Designing a minibinder against a bacterial serine protease

The target is a bacterial serine protease, with the sequence: MNWQELIKYSSVQLRKHDENDMPSSFGSGCLFDFKENRYLLTVFHVAEKSSKWSAQIKFNDHVQKIEVLFLNQFSYLADYSEDKKSIKDVEFSFHPVRPDLKIYFYNRTYKGETLEIKERPVFTVDDIGEPNKETMYGFSGDIHPTSFPDLNAFETTQLIYHGLKYDRLENGMHYFKLPENHPGHEIFQGCSGAPIIGEDGKLVSLVSGGCVDKNEIYGCNLQKCIRTLDYFLE

The 80-residue minibinder starts as: MIELMVQPLNKEKDKLRVIFSPDDEDINLSDEELHELARELIVYYIRKNYGPGGRYSYDEELKEKDNSIVADITNLRPIR

The two are predicted to dock like this:
């Protein structure tokens, strides 16, 4: 699977449900295998405590509905500030799933014709890496949800963004520069939690946020987070 | 190294596990000092899950495991 395909298919669609169980917001995540277990990775503000989130799994042709997995057992990492006077988020969260769970990408017409089905890739420890300035990076997520209440359905546009250049590690976060002006915070909201992937196929971070005036995005130090899991989960 | 992890033990989130692993600079802390750090992690989790300004009661069991403190929290409930 080449870099552009890895970016396109790796991002798992997450949906926030309101009090009526209707999707109200979108986020992103990815699948990760660790020590014979499978996890859904995302960022804390997608997985926050009072929100009801689900992962979109597949389209079930028999009942003509999207199957979802509700996510109610996120674990979180945190750290001390440099001065040890406060606890800060590292924007890394994980949720156990079945080890054999498969999640699918679908490209369907609004009339129900399926143009493409692809099993989403699952990252392993060997896929985790450190960002560097010689490699370009990218991510994808779903944005601009459009509701079709008569069909009990949502349609989103897949944002695929590439050409990011790694800039720096600051306060536990990796920062990447955009190749063009930052399109605005609202466009990237559905991309929160999306895997950031290099041309070398390495997963280096998860989209956490951005700085519009500095034309940059940032995410967790993922390799450090995964090493922390290795320590704590055994 | 990242020093803490919080795991809910059920979907109601009234049972959870907090794992604290002091970095190398913390290895000289007394058992009492390590206990206080673990309590700070419990307060952190309560604030993240129930919001600021609330008071809560809970039962805790602390265990040392290698270089870590593991706190199992049960019966987490609001006081006010």
């Amino acid at each position: 699977m080449n870099w552009q395909e890895l970016i396109k298919y790796s991002s798992v669609q997450l949906r926030k449900h309101d009090e009526n169980d209707m999707p109200s917001s979108f986020g992103s995540g990815c699948l990760f295998d660790f020590k014979e277990n499978r996890y859904l990775l995302t960022v804390f503000h997608v997985a926050e405590k009072s929100s009801k989130w689900s992962a979109q799994i597949k389209f079930n042709d028999h009942v003509q509905k999207i199957e979802v997995l509700f996510l109610n057992q996120f674990s979180y990492l945190a750290d001390y500030s440099e001065d040890k006077k406060s606890i800060k988020d590292v924007e890394f969260s994980f949720h156990p799933v079945r080890p054999d769970l498969k999640i699918y990408f679908y490209n369907r017409t609004y009339k129900g014709e399926t143009l493409e089905i692809k099993e989403r890739p699952v990252f392993t420890v060997d896929d985790i890496g450190e960002p560097n300035k010689e490699t370009m990076y990218g991510f994808s997520g779903d944005i601009h949800p459009t509701s079709f209440p008569d069909l009990n359905a949502f349609e989103t546009t897949q944002l695929i963004y590439h050409g990011l250049k790694y800039d720096r590690l600051e306060n536990g976060m990796h920062y990447f520069k955009l190749p063009e002006n930052h399109p605005g915070h609202e466009i990237f909201q559905g991309c929160s939690g999306a895997p950031i992937i290099g041309e070398d196929g390495k997963l280096v971070s998860l989209v956490s946020g951005g700085c519009v005036d500095k034309n940059e995005i940032y995410g967790c130090n993922l390799q450090k987070c995964i090493r922390t899991l290795d320590y704590f989960l055994e | 190294m990242i020093e803490l992890m919080v795991q809910p033990l059920n979907k109601e989130k009234d049972k959870l596990r907090v794992i604290f692993s002091p970095d190398d600079e913390d290895i000289n802390l007394s058992d009492e000092e390590l206990h206080e750090l673990a309590r700070e992690l419990i307060v952190y989790y309560i604030r993240k899950n129930y919001g600021p300004g609330g008071r809560y009661s809970y039962d805790e069991e602390l265990k040392e495991k290698d270089n870590s403190i593991v706190a199992d929290i049960t019966n987490l409930r609001p006081i006010r």

All structures and outcomes here are computed, and none has been tested by experiment.

The first variant, I2L/M5Y/N49E, scores below the starting design. The edits lie in the binder's N-terminal loop, first strand and first helix, respectively. Neither design docks convincingly, so contacts cannot explain the difference, and the starting design remains the parent on which edits are made.

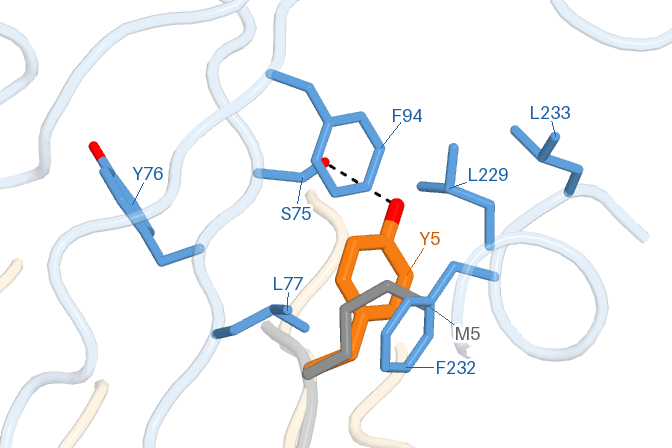
M5Y near target L77, F94 and F232, with the old side chain in gray, the new one in orange and target residues in blue. The close-ups each come from a single predicted structure, whose polar contacts are dashed; the discussion ignores those that don't recur across predictions.

D23W/E40L/N49Q is predicted to be neutral. It removes acidic groups from a binder loop and the first helix and lengthens an amide side chain, but the binder's placement stays uncertain. The edits are dropped.

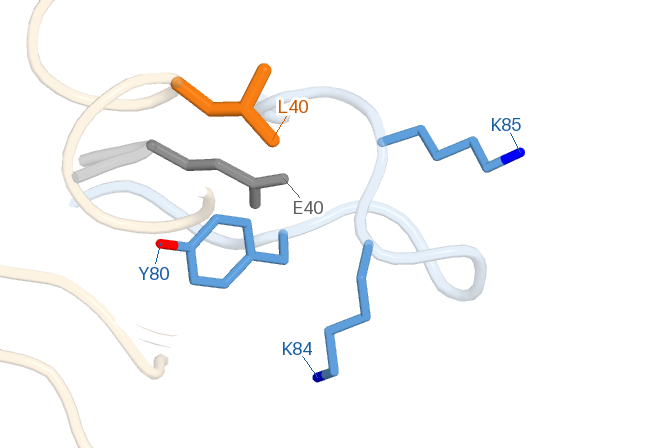
E40L with target Y80, K84 and K85.

E3R is predicted to improve binding. A credible complex now appears, in which R3, in the binder's N-terminal loop, forms a backbone hydrogen bond with target A78 and lies against target Y80. The neighboring target residue, D79, is acidic, so replacing a negative charge with a positive one plausibly helps the two backbones approach. This variant becomes the parent.

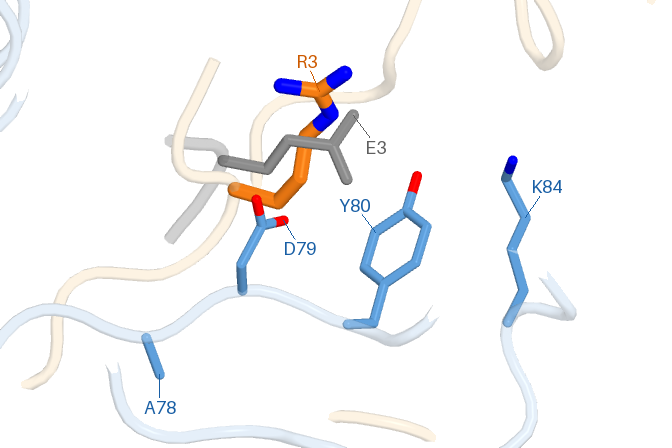
E3R with target A78, D79, Y80 and K84.

L4K/M5F/F20S is predicted to be strongly deleterious, and the model no longer finds a reliable docking arrangement. In the parent, binder L4 pairs with the backbone of target A78, M5 rests on target L77, F94, F232 and L233, and F20, in the second strand, meets target Y80. Introducing charge, adding bulk and removing a ring could each disturb this largely nonpolar packing, but their effects cannot be separated. The parent is kept.

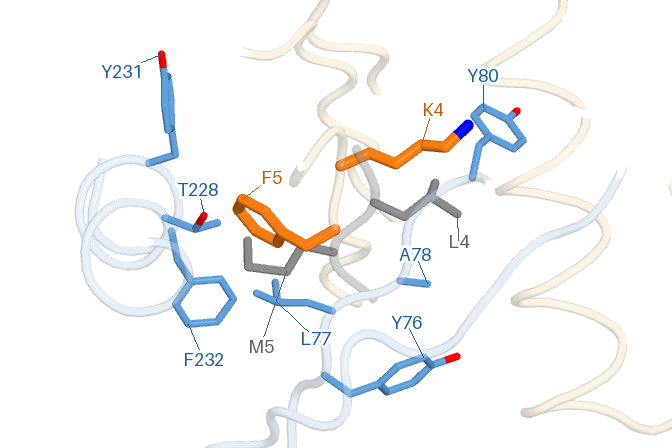
L4K and M5F with target L77, A78, Y80 and F232.

With K11E, predicted binding is essentially unchanged. This binder loop residue touches target N72 as lysine, and both N72 and Q73 as glutamate. These uncharged amides apparently accept either charge beside them, and K11 stays.

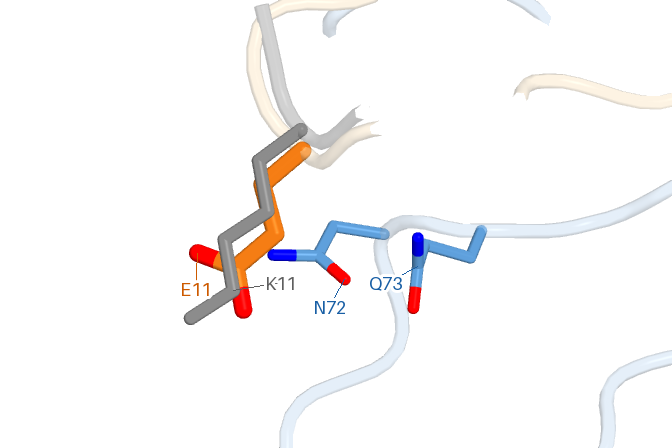
K11E with target N72 and Q73.

N49W/D66R scores level with the parent. Binder N49 hydrogen-bonds to target K49 and Y76, whereas tryptophan lies against target F44, E48 and Y76, perhaps trading polar bonds for packing of similar value. Binder loop position 66 loses only a glancing contact with target Y231. Neither edit is retained.

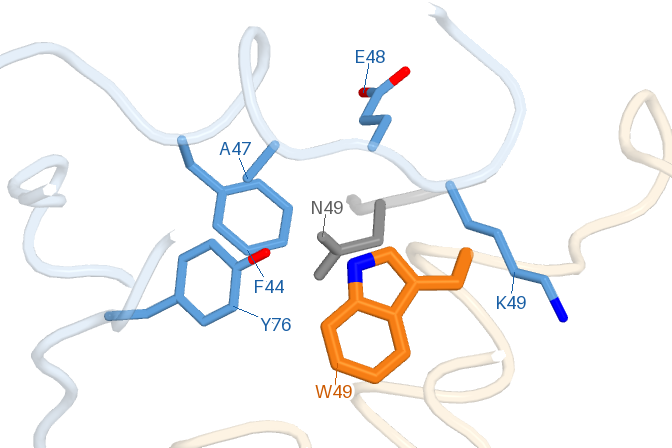
N49W with target F44, E48, K49 and Y76, the old binder superimposed on the new pose.

D26V is also predicted to be neutral. The binder's loop aspartate forms a hydrogen bond with target Y80 and a salt bridge with target K84, while valine only grazes Y80. Those bonds appear dispensable, possibly because water competes for them, though the parent keeps D26.

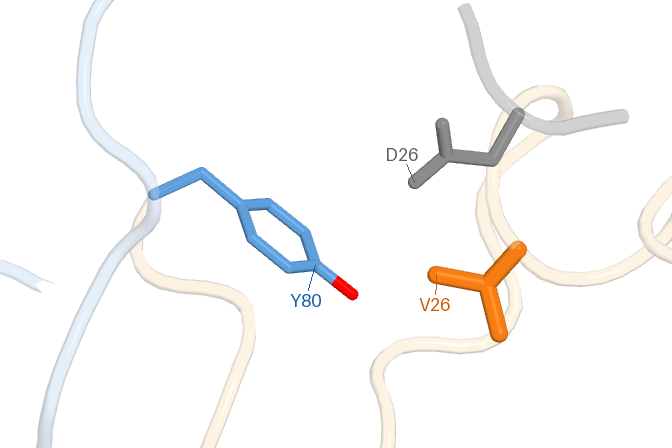
D26V beside target Y80, the old binder superimposed on the new pose.

K48N, in the binder's first helix, is predicted to be beneficial and is carried forward. The lysine's salt bridge with target D89 disappears, and asparagine settles against target F44. A short, uncharged side chain may suit this aromatic neighbor well enough to outweigh the lost ion pair.

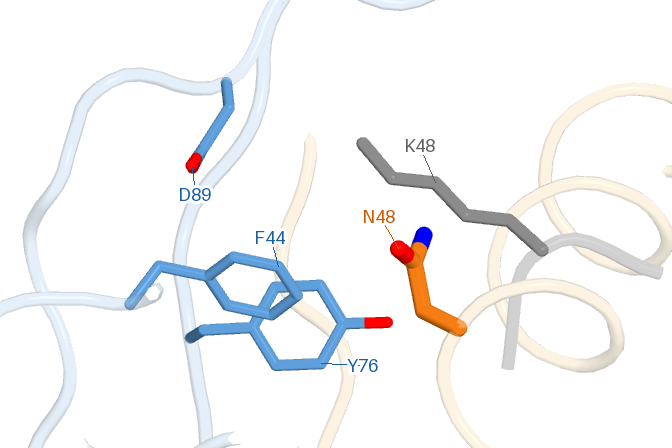
K48N with target F44, Y76 and D89.

Y44W, in the same helix, makes no appreciable difference to the score. Tyrosine contacts target I87, and the larger tryptophan also reaches target F44 and A78. The extra packing brings no predicted benefit, so the parent stands.

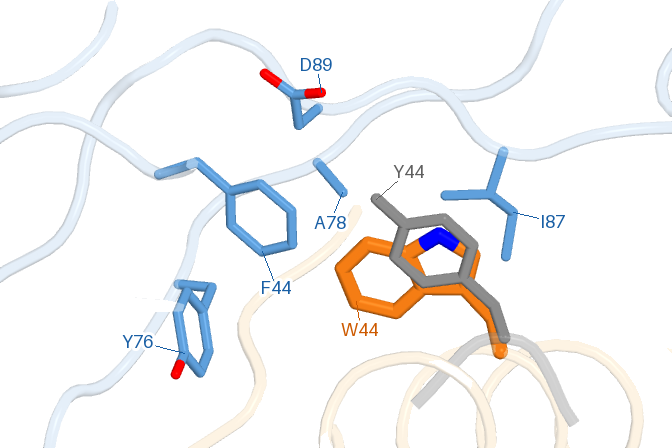
Y44W with target F44, A78 and I87.

M5L/L41A scores above the parent. On the binder's first strand, leucine keeps methionine's contacts with target L77, F94 and F232 but no longer reaches L233. Helix position 41 touches the target only lightly, at I87 before and at Y80 and I87 afterward. Binder R3 also gains a backbone hydrogen bond to target D79. The less flexible leucine or the smaller alanine may help the binder seat itself, and both pass into the new parent.

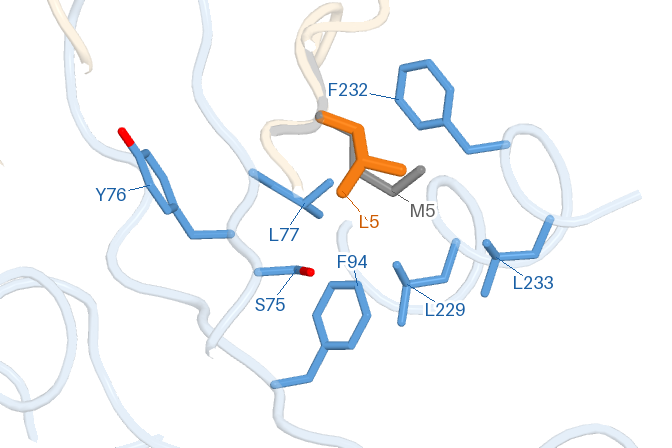
M5L with target L77, F94, F232 and L233.

V6L/Y44H/R80K is superior by the score. Binder L6 preserves valine's backbone pairing and packing with target Y76, and binder loop position 80 has no lasting target contact either way. Binder H44 keeps the contact with target I87, adds packing on Y76 and hydrogen-bonds to D89, while binder N48 gains a hydrogen bond to Y76. Histidine's small polar ring seems suited to this mixed surface, although no variant isolates its effect. All three edits are adopted.

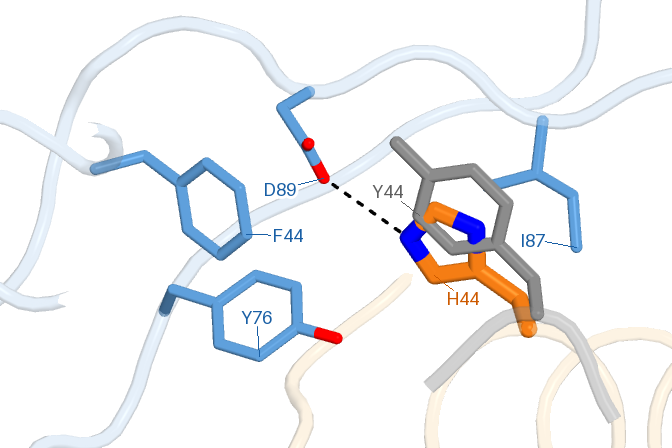
Y44H with target F44, Y76, I87 and D89.

L4I is predicted to impair binding severely. Isoleucine keeps the backbone bond to target A78 and the packing on A78, Y80 and I87, but loses contact with D79. Binder I2 also leaves target V90, K224 and C225 and pairs with Y80 instead. Branching closer to the backbone may therefore redirect the binder's N-terminus, and L4 is retained.

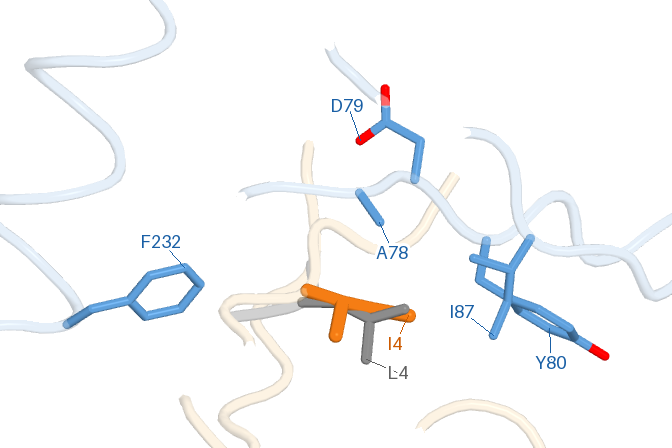
L4I with target A78, D79, Y80 and I87.

Y50T, in the binder's first helix, is predicted to improve binding and gives the next parent. Tyrosine has no consistent target contact, and threonine merely brushes target K49. Elsewhere, binder R3 gains packing on target D79 and binder H44 loses it on target Y76. These small changes do not clearly explain the gain.

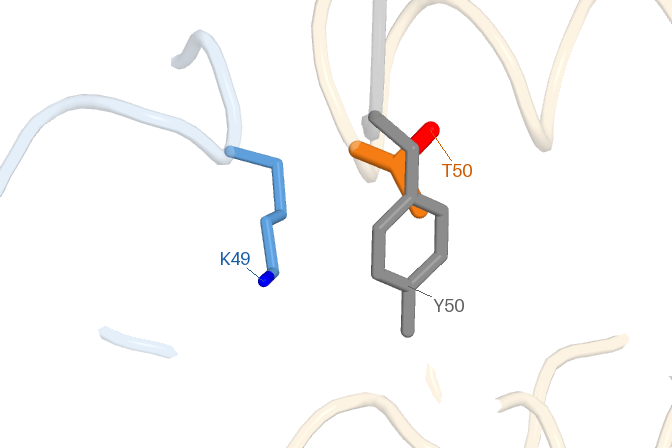
Y50T beside target K49.

R77K is predicted to be neutral. It conserves the charge at a position in the binder's fifth strand where neither side chain engages the target steadily. The edit is left out.

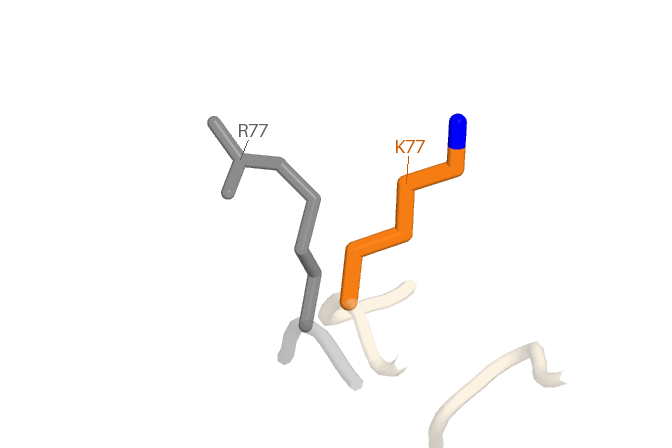
R77K, with no target residue close enough to be drawn.

Q7N scores far below the parent. On the binder's first strand, glutamine lies against target S75, whereas the shorter asparagine hydrogen-bonds to it. Meanwhile binder I2 moves from target L77, V90 and K224 to Y80, much as it does with L4I. The new bond probably cannot compensate for that displacement, so Q7 stays.

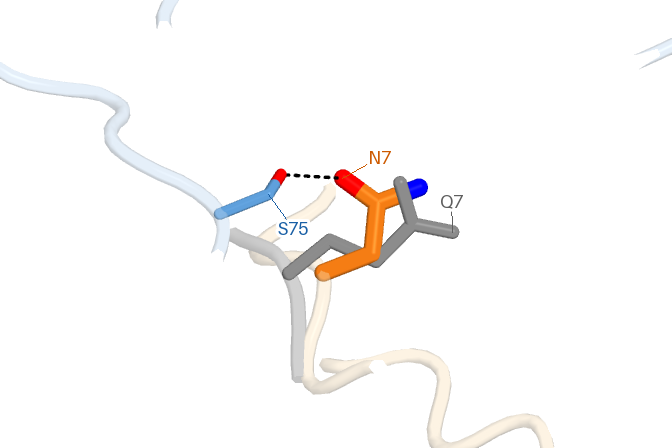
Q7N beside target S75.

For L9S/P22K/N49F, the predicted effect is strongly deleterious. Binder loop positions 9 and 22 have no steady target contact before or after. Binder N49 only skims target K49 and S50, while phenylalanine presses against target F44, A47, E48 and Y76. The binder shifts, and its I2 again leaves target L77, V90 and K224. Since tryptophan at position 49 is tolerated in an earlier variant, bulk alone is a doubtful explanation, and the loop edits may contribute. The variant is discarded.

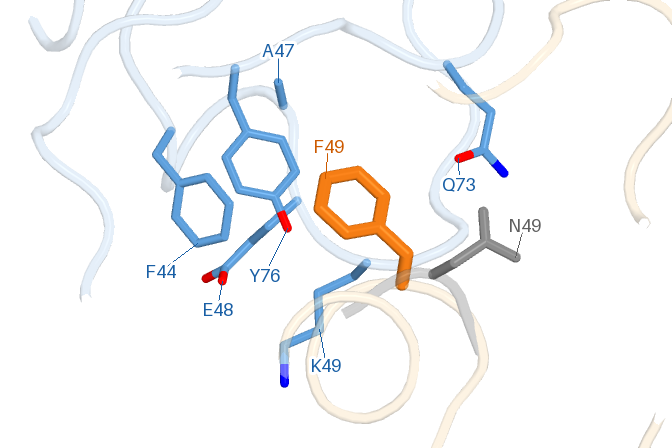
N49F with target F44, A47, E48 and Y76.

L37I, in the binder's first helix, is markedly inferior by the score. Both isomers pack against target Y80 and K84, but the backbone hydrogen bond to Y80 is lost, as is the packing of binder R3 on target D79. Isoleucine's beta branch is less favorable in a helix and may disturb the local fit. The parent keeps L37.

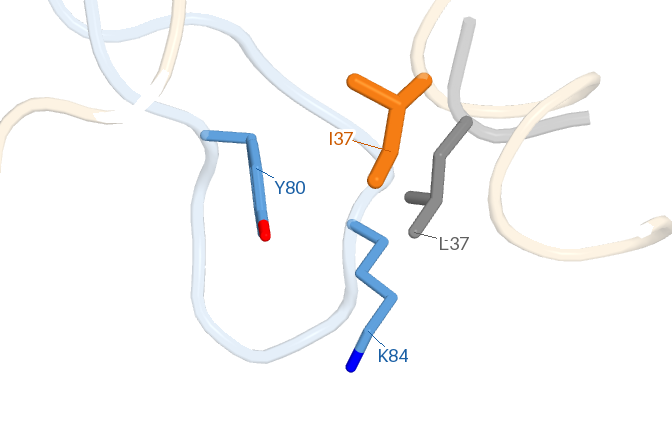
L37I with target Y80 and K84.

L4F is predicted to impair binding. Phenylalanine contacts the same target residues as leucine, A78, D79, Y80 and I87, and keeps the backbone pairing. However, binder R3 loses its salt bridge with target D79 and its hydrogen bond to the Y80 backbone. The ring may be too large to fit without moving its neighbor, and the edit is not kept.

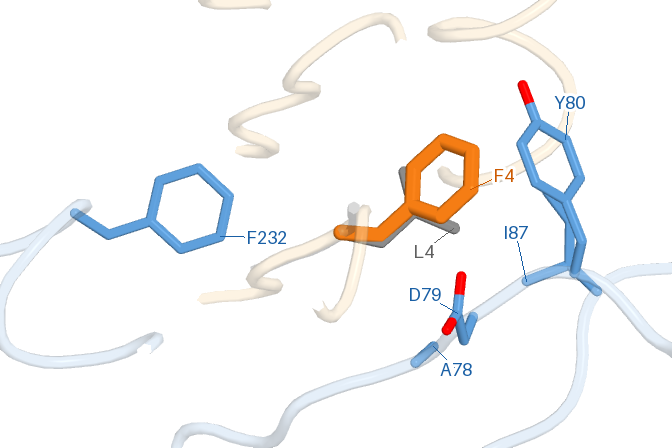
L4F with target A78, D79, Y80 and I87.

The best design is thus the Y50T variant, which carries E3R/M5L/V6L/L41A/Y44H/K48N/Y50T/R80K. It scores far above the starting design and has a confidently predicted interface.

Its sequence is: MIRLLLQPLNKEKDKLRVIFSPDDEDINLSDEELHELAREAIVHYIRNNTGPGGRYSYDEELKEKDNSIVADITNLRPIK

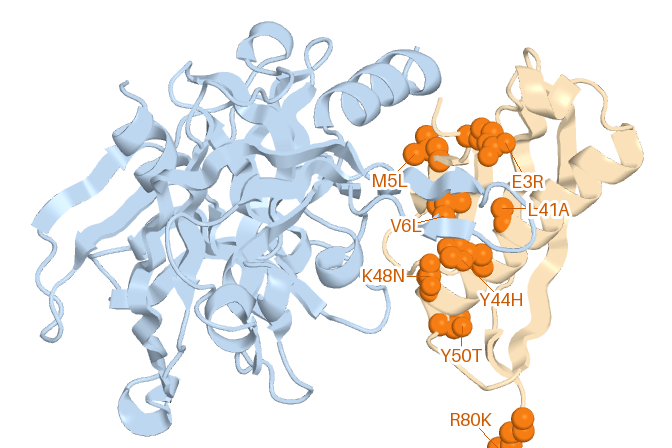
The final complex, with the target in pale blue, the binder in pale orange and side chains that differ from the start as orange spheres.

For this target, the predictions favor a binder strand that pairs with the backbone of target Y76 and A78. Along that segment, they favor arginine at binder position 3 beside target D79, leucine at 4 against target A78, Y80 and I87, and glutamine at 7 over target S75. In the best design, binder L5 covers the nonpolar patch of target L77, F94 and F232, and binder I2 rests among target L77, V90, K224, C225 and T228.

On the binder's helix, the predictions favor leucine at 37 against target Y80 and K84, and a short amide at 48 near target F44 and Y76. Histidine at 44, between target I87 and D89, and alanine at 41 are supported only in combination with other edits. Threonine is preferred to tyrosine at 50, for reasons that remain unclear.

The models argue against glutamate at binder position 3, isoleucine at 4 or 37, phenylalanine at 4 and asparagine at 7. Near the paired strand, even a conservative edit can carry a large predicted cost, while added aromatic bulk on the helix brings no predicted gain.